# Mutating a minibinder against an Enterococcus DUF3958 protein

Target, a DUF3958 domain-containing protein or one domain of it: MEKKQHRQQELEEQYDEEVQRIRQQQKKLNEQFIHFRRETGRLVEKVMHFTKNDSWNNRRFYQVMEQNNRVIRQAKNHYMQQLEEKARELTKHHQEELEKFQE

Starting binder, 93 residues: SADEALLELIKYLKKIVEGGGNDPSVPPLLANGKEKIVIVINLAVAIALFIKPRSKFSKEVKDEAKEAIELVREKYKDEEIQELADELEELIK

Co-folded model of the target and the binder:
């Protein structure tokens, strides 16, 4: 009886730690996306300032920026979804382990 | 100037490549991985396309770009990245 409750408590603690680890990875991923956009954006703003009245190069430059923004957003969303799927799998596995303690 | 902005971007590219994607707490692609390299090289190509018909690239830009391109080619064997490195090299010659 006490070993079963100790084991169940250990499973809950392990589950909470694993989910929290995934949430921290999601936060770091978002922070790195924001940080990367800020670092590159400052450099792009300098160039845009010097090219302000050149409509041909401004259009092409905006097209490259839009494409790059889509690529990084799609990558961020992809890895964010993978982390969420991992969390759902952990929750499902945890529920299956808890069911083993039912009488 | 645009030349100075390109120089800063090329130095940033080197920093990403030299630092590696060795943050184990996040997926490697966003934490200095392949997608960062693609995005930064695309920005460098766009700036180089702006500069080339208007002025000459400084020696600093040429030297730094050559070094950065060599590092990228050594560390990233992906065909897309190799093609982008080739494009940047051709523009900056």
């Amino acid at each position: 009886m006490e070993k079963k409750q100790h084991r169940q408590q250990e499973l809950e603690e392990q589950y909470d730690e694993e989910v929290q680890r995934i949430r921290q990875q999601q936060k770091k991923l978002n922070e790195q996306f924001i940080h990367f956009r800020r670092e590159t954006g400052r450099l792009v703003e300098k160039v845009m300032h010097f090219t302000k009245n050149d409509s041909w190069n401004n259009r092409r430059f905006y097209q490259v920026m839009e494409q790059n923004n889509r690529v990084i957003r799609q990558a961020k969303n992809h890895y964010m979804q993978q982390l969420e799927e991992k969390a759902r799998e952990l929750t499902k596995h945890h529920q299956e382990e808890l069911e083993k303690f039912q009488e | 100037s645009a030349d100075e902005a390109l120089l800063e971007l090329i130095k940033y590219l080197k920093k990403i490549v030299e630092g590696g994607g060795n943050d184990p707490s996040v997926p490697p692609l966003l934490a200095n991985g392949k997608e960062k390299i693609v995005i930064v090289i695309n920005l460098a190509v766009a700036i180089a396309l702006f500069i080339k018909p208007r002025s000459k690239f400084s020696k600093e830009v040429k030297d730094e770009a050559k070094e950065a391109i060599e590092l990228v080619r050594e560390k990233y064997k992906d065909e897309e990245i190799q093609e982008l490195a080739d494009e940047l090299e051709e523009l900056i010659k």

The site is mostly helical. The binder's second helix lies along target Phe36, Val44, Val47, Phe61 and Ile72, ending near the loop carrying target Asp54. Its first helix meets target Phe36, Leu43 and Lys46, and the loop between them approaches target Gln32.

All structures and binding effects here are computed, not measured. Each trial mutates the reference, the best binder so far.

## Asp23 to Thr and Ile39 to Val

Loop residue Asp23 grazes target Gln32. Ile39, in helix 2, rests against target Phe36, Asn68 and Ile72. This variant is predicted to bind more tightly than the starting binder and becomes the reference.

Thr23 makes no lasting contact. Val39 keeps its neighbours and adds target Val71 and a backbone hydrogen bond to target Asn68. The shorter side chain may let the helix settle closer, though neither mutation is tried alone.

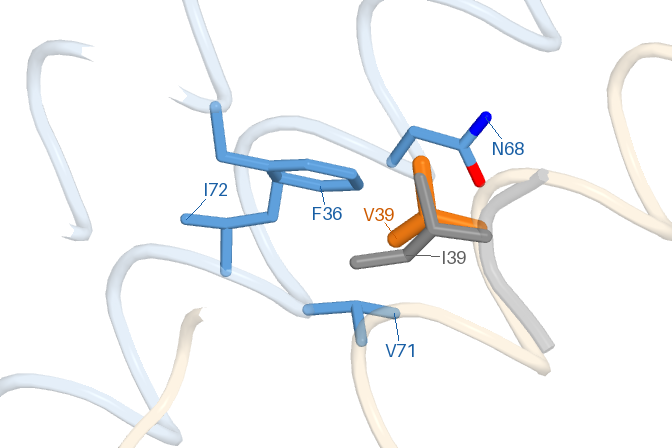
Ile39 to Val beside target Phe36, Asn68, Val71 and Ile72, with the old side chain gray, the new orange and target residues blue. Here and below, any dashes link polar atoms that lie close in one sampled model; the description keeps to bonds found in a majority of the models.

## Glu8 to Ala and Leu49 to Glu

Glu8, in helix 1, forms salt bridges with target Arg42 and Lys46. Leu49, in helix 2, brushes target Arg60. The modelled grip stays about as it was, and the reference stands.

Ala8 gives up both bridges, while Glu49 forms one with target Arg60. The effects may cancel, or both may be small.

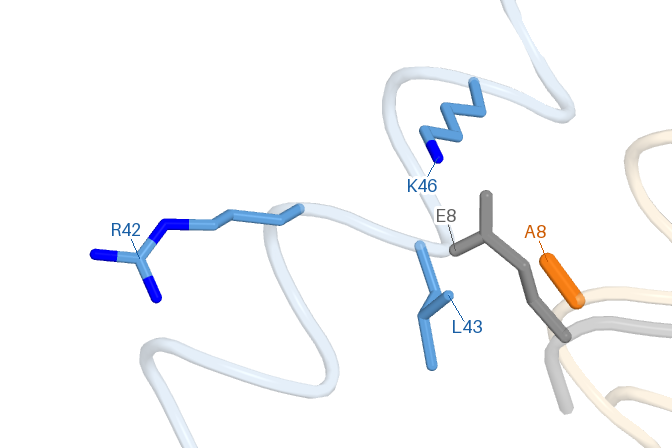
Glu8 to Ala, with target Arg42, Leu43 and Lys46.

## Asn32 to Lys and Glu35 to Arg

Loop residue Asn32 has no stable partner. Glu35, in helix 2, lies against target Ala75 and Tyr79, hydrogen bonding to the latter. If tested, the pair is expected to fall behind the reference and is dropped.

Lys32 also finds no partner, and Arg35 meets only target Val71. Losing the carboxylate that accepts the tyrosine's hydrogen bond is a plausible cause.

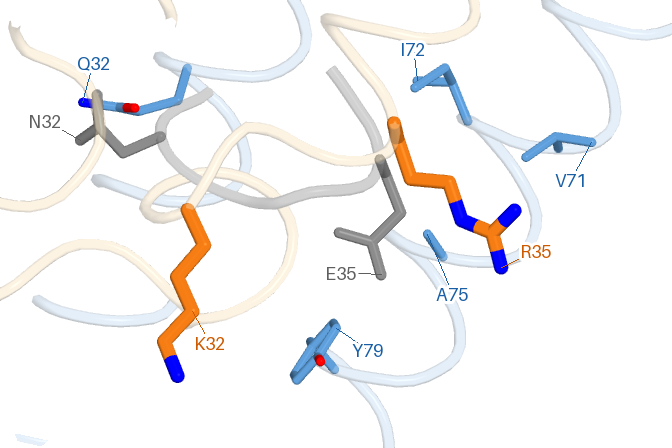
Glu35 to Arg and Asn32 to Lys, with target Gln32, Val71, Ile72, Ala75 and Tyr79.

## Val40 to Ala and Arg54 to Lys

In helix 2, Val40 touches target Phe36, while Arg54 pairs with target Asp54 and leans on target Trp56. This variant may well bind less tightly, by prediction, so the reference stays.

Ala40 falls short of the target, and Lys54 only skims its partners. Lysine keeps the charge but lacks arginine's flat guanidinium group. Either loss could matter.

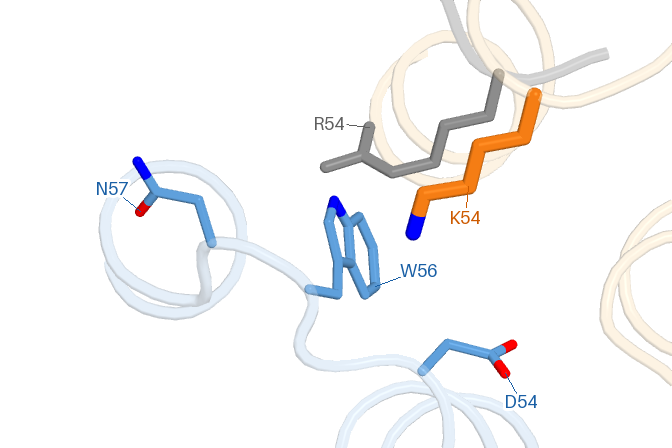
Arg54 to Lys, with target Asp54, Trp56 and Asn57.

## Ala2 to Leu and Ala31 to Gly

Ala2, at the start of helix 1, just reaches target Phe50. Loop residue Ala31 has no regular contact. The predicted grip tightens, and both mutations are carried forward.

Leu2 spreads across target Val47, Phe50 and Thr51, while Gly31 stays clear. Covering this largely hydrophobic patch probably helps.

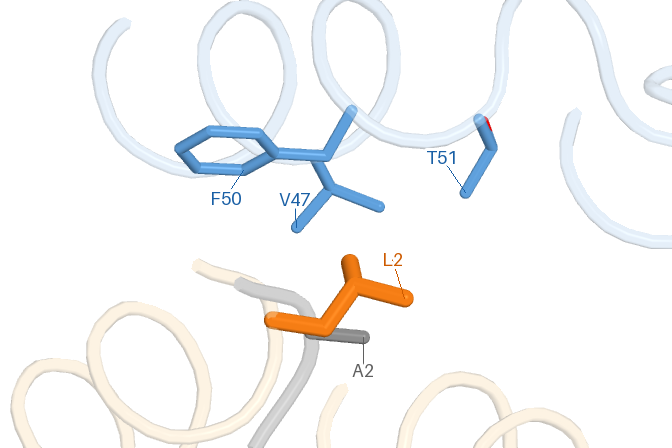
Ala2 to Leu, with target Val47, Phe50 and Thr51.

## Val39 to Met and Arg54 to Met

Val39 sits among target Phe36, Asn68, Val71 and Ile72. Arg54 only grazes target Asp54 in this reference. The variant is expected to finish far behind and is discarded.

No reliable bound structure emerges, so contacts cannot explain the result. Methionine may be too long for position 39, and it removes the charge at 54.

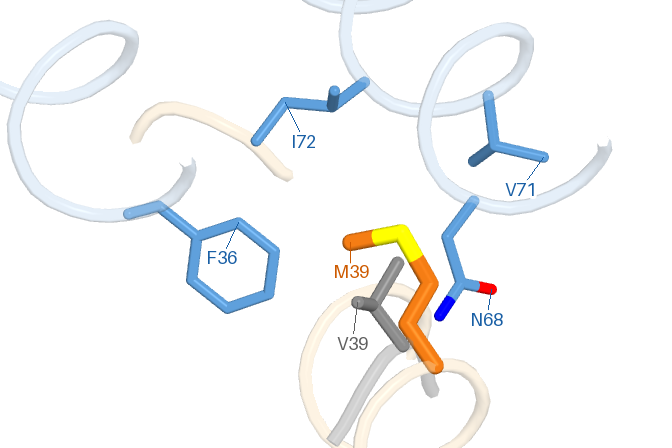
Val39 to Met, with target Phe36, Asn68, Val71 and Ile72.

## Tyr12 to Met and Phe50 to Arg

Tyr12, in helix 1, contacts target Phe36 and Glu39. Phe50, in helix 2, meets target Thr51, Asp54 and Trp56. Predicted binding is about as tight as before, and neither mutation is kept.

Met12 trades target Phe36 for Thr40. Arg50 gains a salt bridge to target Asp54 and a hydrogen bond to target Asn58, perhaps offsetting the lost aromatic packing.

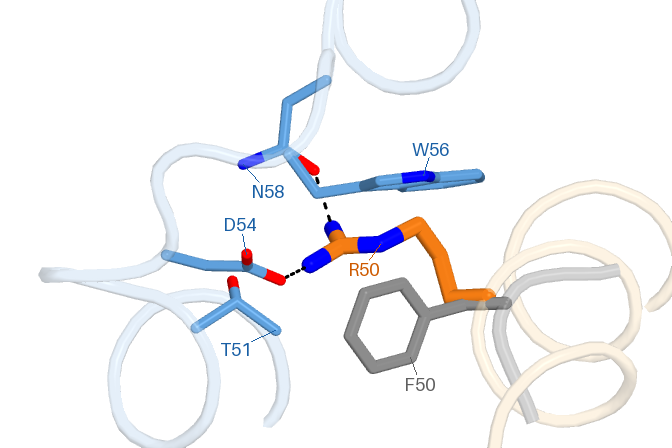
Phe50 to Arg, with target Thr51, Asp54, Trp56 and Asn58.

## Leu30 to Pro and Glu35 to Asp

Loop residue Leu30 makes no steady contact here. Glu35 touches target Val71, Ala75 and Tyr79, with its hydrogen bond intact. The computed grip loosens, leaving the reference unchanged.

Pro30 brushes target Tyr79, and Asp35 retains only target Ala75. Aspartate has the same charge but seems too short to reach the tyrosine. Proline may also constrain the loop.

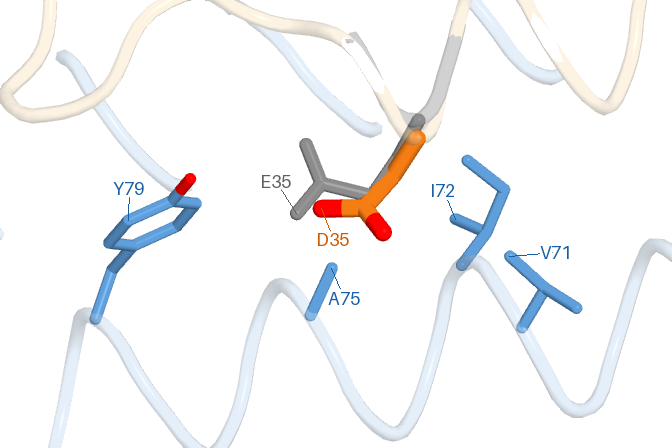
Glu35 to Asp, with target Val71, Ile72, Ala75 and Tyr79.

## Leu2 to Gln and Leu43 to Val

Leu2 covers target Val47, Phe50 and Thr51. Leu43, midway along helix 2, presses on target Val44. This pair should, by prediction, trail the reference by a wide margin and is set aside.

Gln2 holds only target Phe50, and Val43 makes only glancing contacts. A polar amide and a shortened side chain probably both weaken hydrophobic packing.

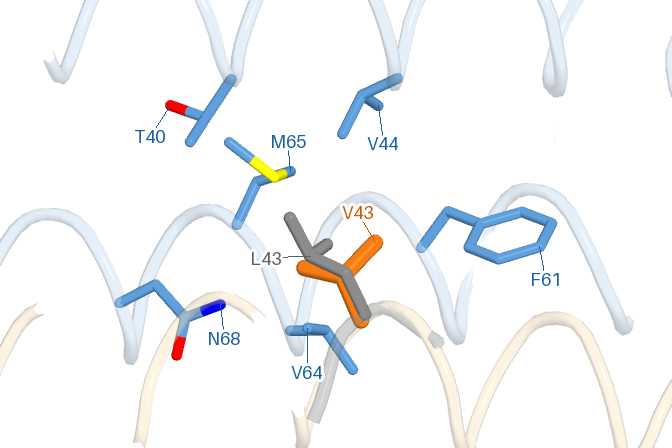
Leu43 to Val, with target Thr40, Val44, Phe61, Val64, Met65 and Asn68.

## Tyr12 to His and Leu29 to Ile

Tyr12 lies on target Phe36 and Glu39, and the binder's loop residue Leu29 skims target Tyr79. The variant is predicted to bind less tightly and is not retained.

His12 touches only lightly. Ile29 moves onto target Leu29, Gln32 and Phe33, while binder Ala5 and Ile16 lose contacts. The rearranged loop may come at the expense of helix 1.

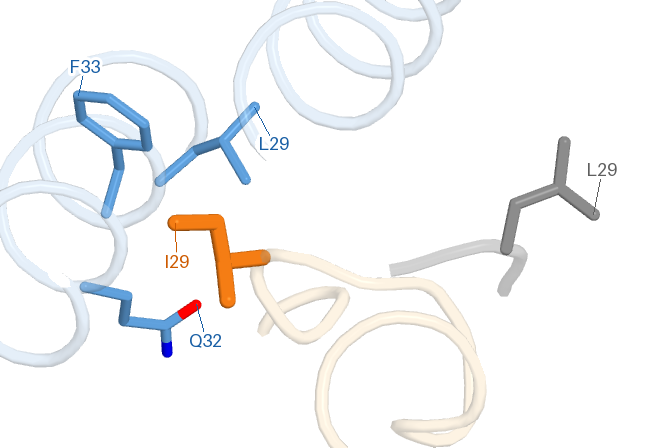
Leu29 to Ile, with the old binder laid onto the new pose beside target Leu29, Gln32 and Phe33.

## Ser1 to Phe and Asn22 to Glu

Terminal Ser1 grazes target Phe50, and loop residue Asn22 grazes target Gln32. The modelled grip weakens, so the reference holds.

Phe1 settles against target Phe50, and Glu22 remains peripheral. Binder Ala5, Ile16 and Val39 each lose a contact, which may outweigh the new aromatic pairing.

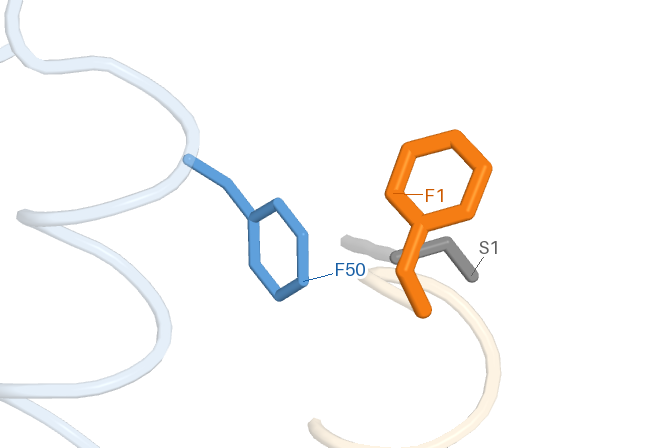
Ser1 to Phe, with target Phe50.

## Ile47 to Val and Phe50 to Met

In helix 2, Ile47 touches target Val47, and Phe50 meets target Thr51, Asp54 and Trp56. The pair is expected to come out ahead and becomes the reference.

Binder Val47 adds target Phe61. Met50 reaches target Thr51, Trp56, Asn57, Asn58 and Phe61. A smaller branch beside a flexible chain may seat the helix better, as binder Asn42, Leu43 and Ala46 also gain contacts.

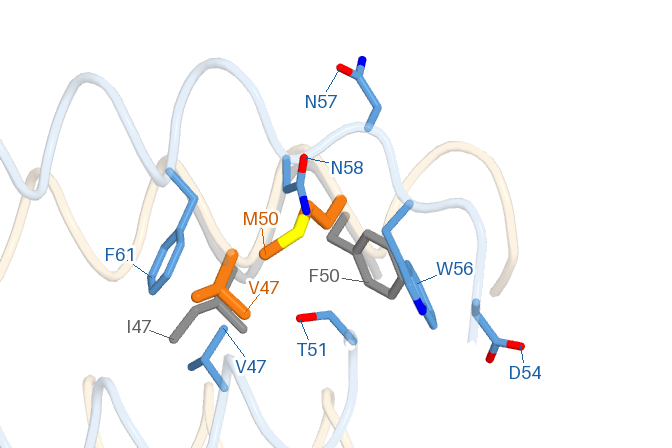
Phe50 to Met and Ile47 to Val, with target Val47, Thr51, Asp54, Trp56, Asn57, Asn58 and Phe61.

## Tyr12 to Ile and Leu29 to Met

Tyr12 now spans target Phe36, Glu39 and Leu43. Binder Leu29 contacts target Leu29 and Gln32. This variant may well bind less tightly, according to the model, and is dropped.

Met29 keeps both partners, but Ile12 keeps only target Glu39, and helix 1 loses its packing on target Lys46. Isoleucine probably cannot span the surface the ring covers.

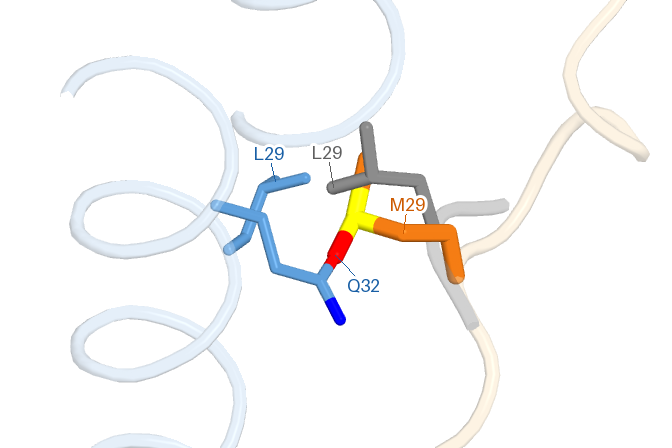
Leu29 to Met, with target Leu29 and Gln32.

## Leu2 to Lys and Asn42 to Phe

Leu2 rests on target Val47, Phe50, Thr51 and Trp56. Asn42, in helix 2, touches target Val64. The predicted grip loosens sharply, and the reference stays.

There is no trustworthy pose to inspect. A charge on the hydrophobic patch could be responsible, as could a bulky ring at 42.

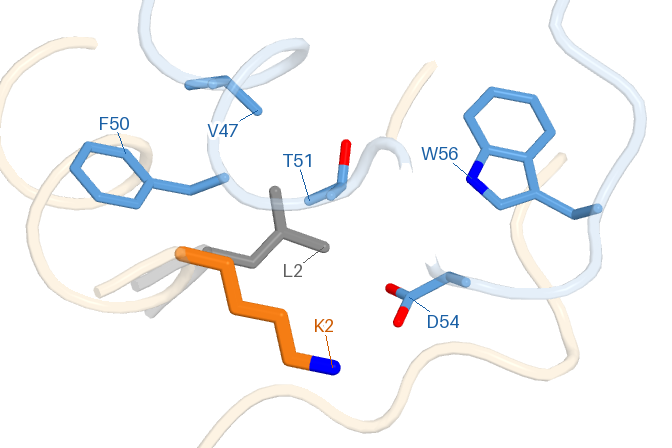
Leu2 to Lys, with target Val47, Phe50, Thr51, Asp54 and Trp56.

## Lys36 to Tyr and Arg54 to Leu

Lys36, in helix 2, lies along target Phe36. Arg54 touches target Trp56 and hydrogen bonds to the backbone of target Ser55. The pair is expected to lag behind the reference and is not kept.

Tyr36 adds target Ile72, but Leu54 loses contact. Leucine cannot supply arginine's hydrogen bond, a likely cost beside this polar loop.

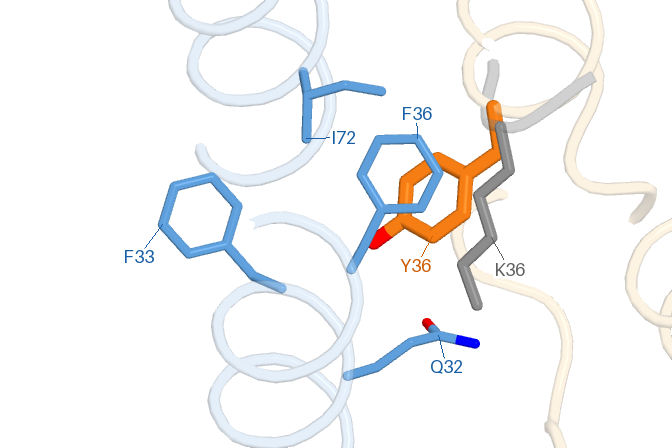
Lys36 to Tyr, with target Gln32, Phe33, Phe36 and Ile72.

## Pro28 to Glu and Leu49 to Val

Loop residue Pro28 has no lasting contact, and Leu49 leans on target Arg60. This variant is predicted to bind more tightly and becomes the reference.

Glu28 only brushes target Gln32, and Val49 skims target Asn57 and Arg60. These light contacts do not explain the gain.

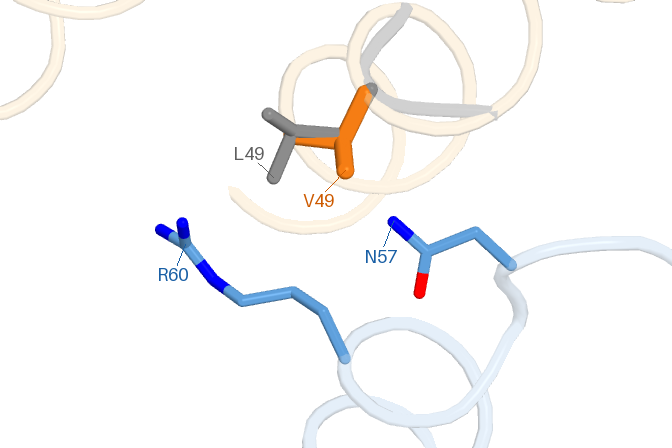
Leu49 to Val, with target Asn57 and Arg60.

## Tyr12 to His and Lys36 to Met

Tyr12 contacts target Phe36, Glu39 and Leu43, and Lys36 shares target Phe36. The computed grip is about unchanged, as is the reference.

His12 keeps those partners and hydrogen bonds to target Thr40. Met36 adds target Gln32 and Phe33. Histidine thus seems tolerable here, so its earlier result may reflect Ile29 or the different reference.

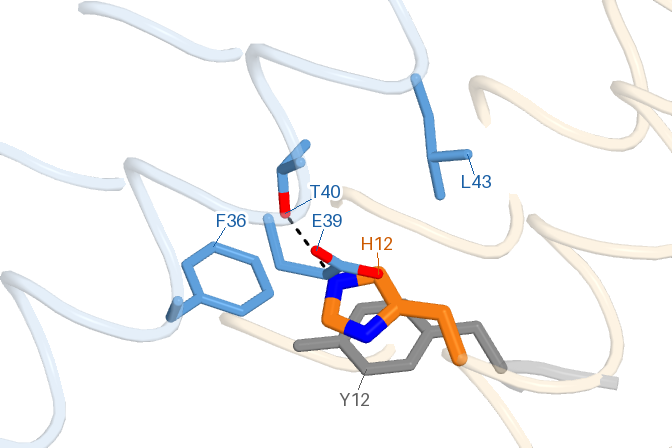
Tyr12 to His, with target Phe36, Glu39, Thr40 and Leu43.

## Tyr12 to Phe and Val47 to Ala

Tyr12 has the same partners, and binder Val47 meets target Val47 and Phe61. If tested, this variant is expected to fall behind, so it is dropped.

Phe12 preserves the ring's contacts, whereas Ala47 hardly reaches target Phe61. An underfilled space at 47 is the likelier cause.

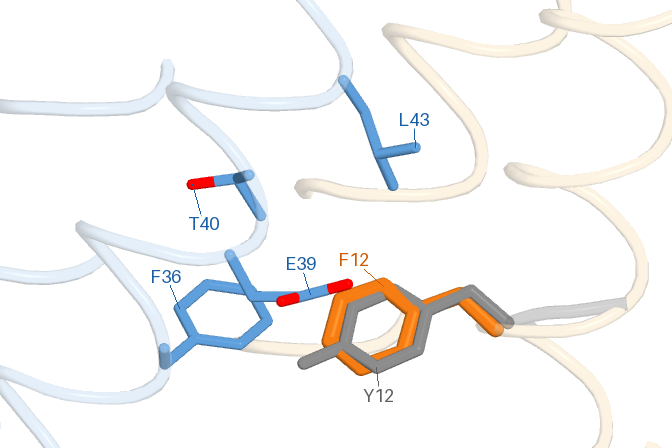
Tyr12 to Phe, with target Phe36, Glu39, Thr40 and Leu43.

## Ala5 to Val and Lys36 to Met

Ala5, in helix 1, touches target Lys46, and Lys36 touches target Phe36. Predicted binding is about level with the reference, which stays.

Val5 adds target Phe50, and Met36 keeps target Phe36. Binder Glu8, Leu29 and Val47 each shed a contact, possibly cancelling any gain.

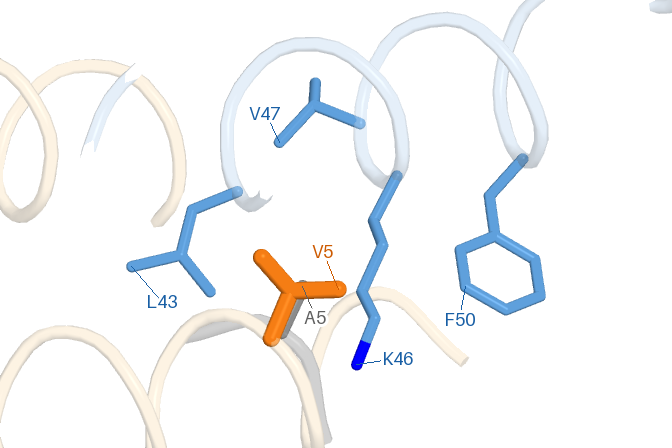
Ala5 to Val, with target Leu43, Lys46, Val47 and Phe50.

## The final design

The best design comes from the Pro28 to Glu and Leu49 to Val trial. It carries Leu2, Thr23, Glu28, Gly31, Val39, Val47, Val49 and Met50, and is predicted to bind far better than the starting binder, with a confidently modelled interface.

Final binder: SLDEALLELIKYLKKIVEGGGNTPSVPELLGNGKEKIVVVINLAVAVAVMIKPRSKFSKEVKDEAKEAIELVREKYKDEEIQELADELEELIK

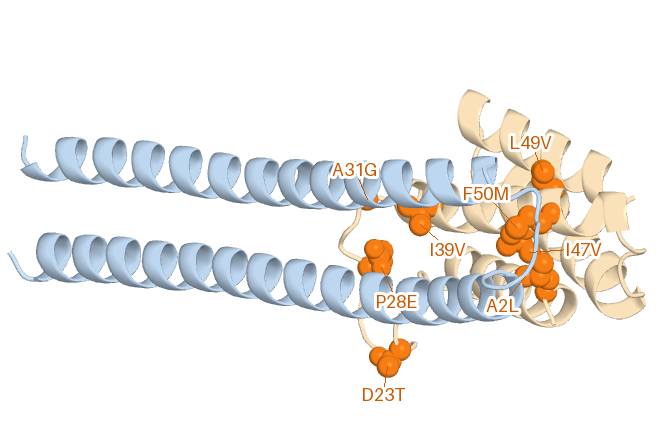
The final complex, with the target pale blue, the binder pale orange and side chains that differ from the start as orange spheres.

## What this target wants

The predictions favor a closely fitted hydrophobic face on helix 2: Val39 by target Phe36 and Ile72, Leu43 by target Val44, Val47 by target Phe61, and flexible Met50 by target Trp56. On helix 1, they favor leucine at 2 against target Phe50 and a ring at 12 near target Phe36. At the ends of helix 2, they favor Glu35 reaching target Tyr79 and Arg54 meeting the target's Asp54 loop.

They disfavor polar or charged residues at 2, methionine at 39, phenylalanine at 42, shrinking 40 or 43, alanine at 47, and replacing Glu35 or Arg54. Because mutations come in pairs, each preference is an inference, and added contacts alone do not ensure tighter predicted binding.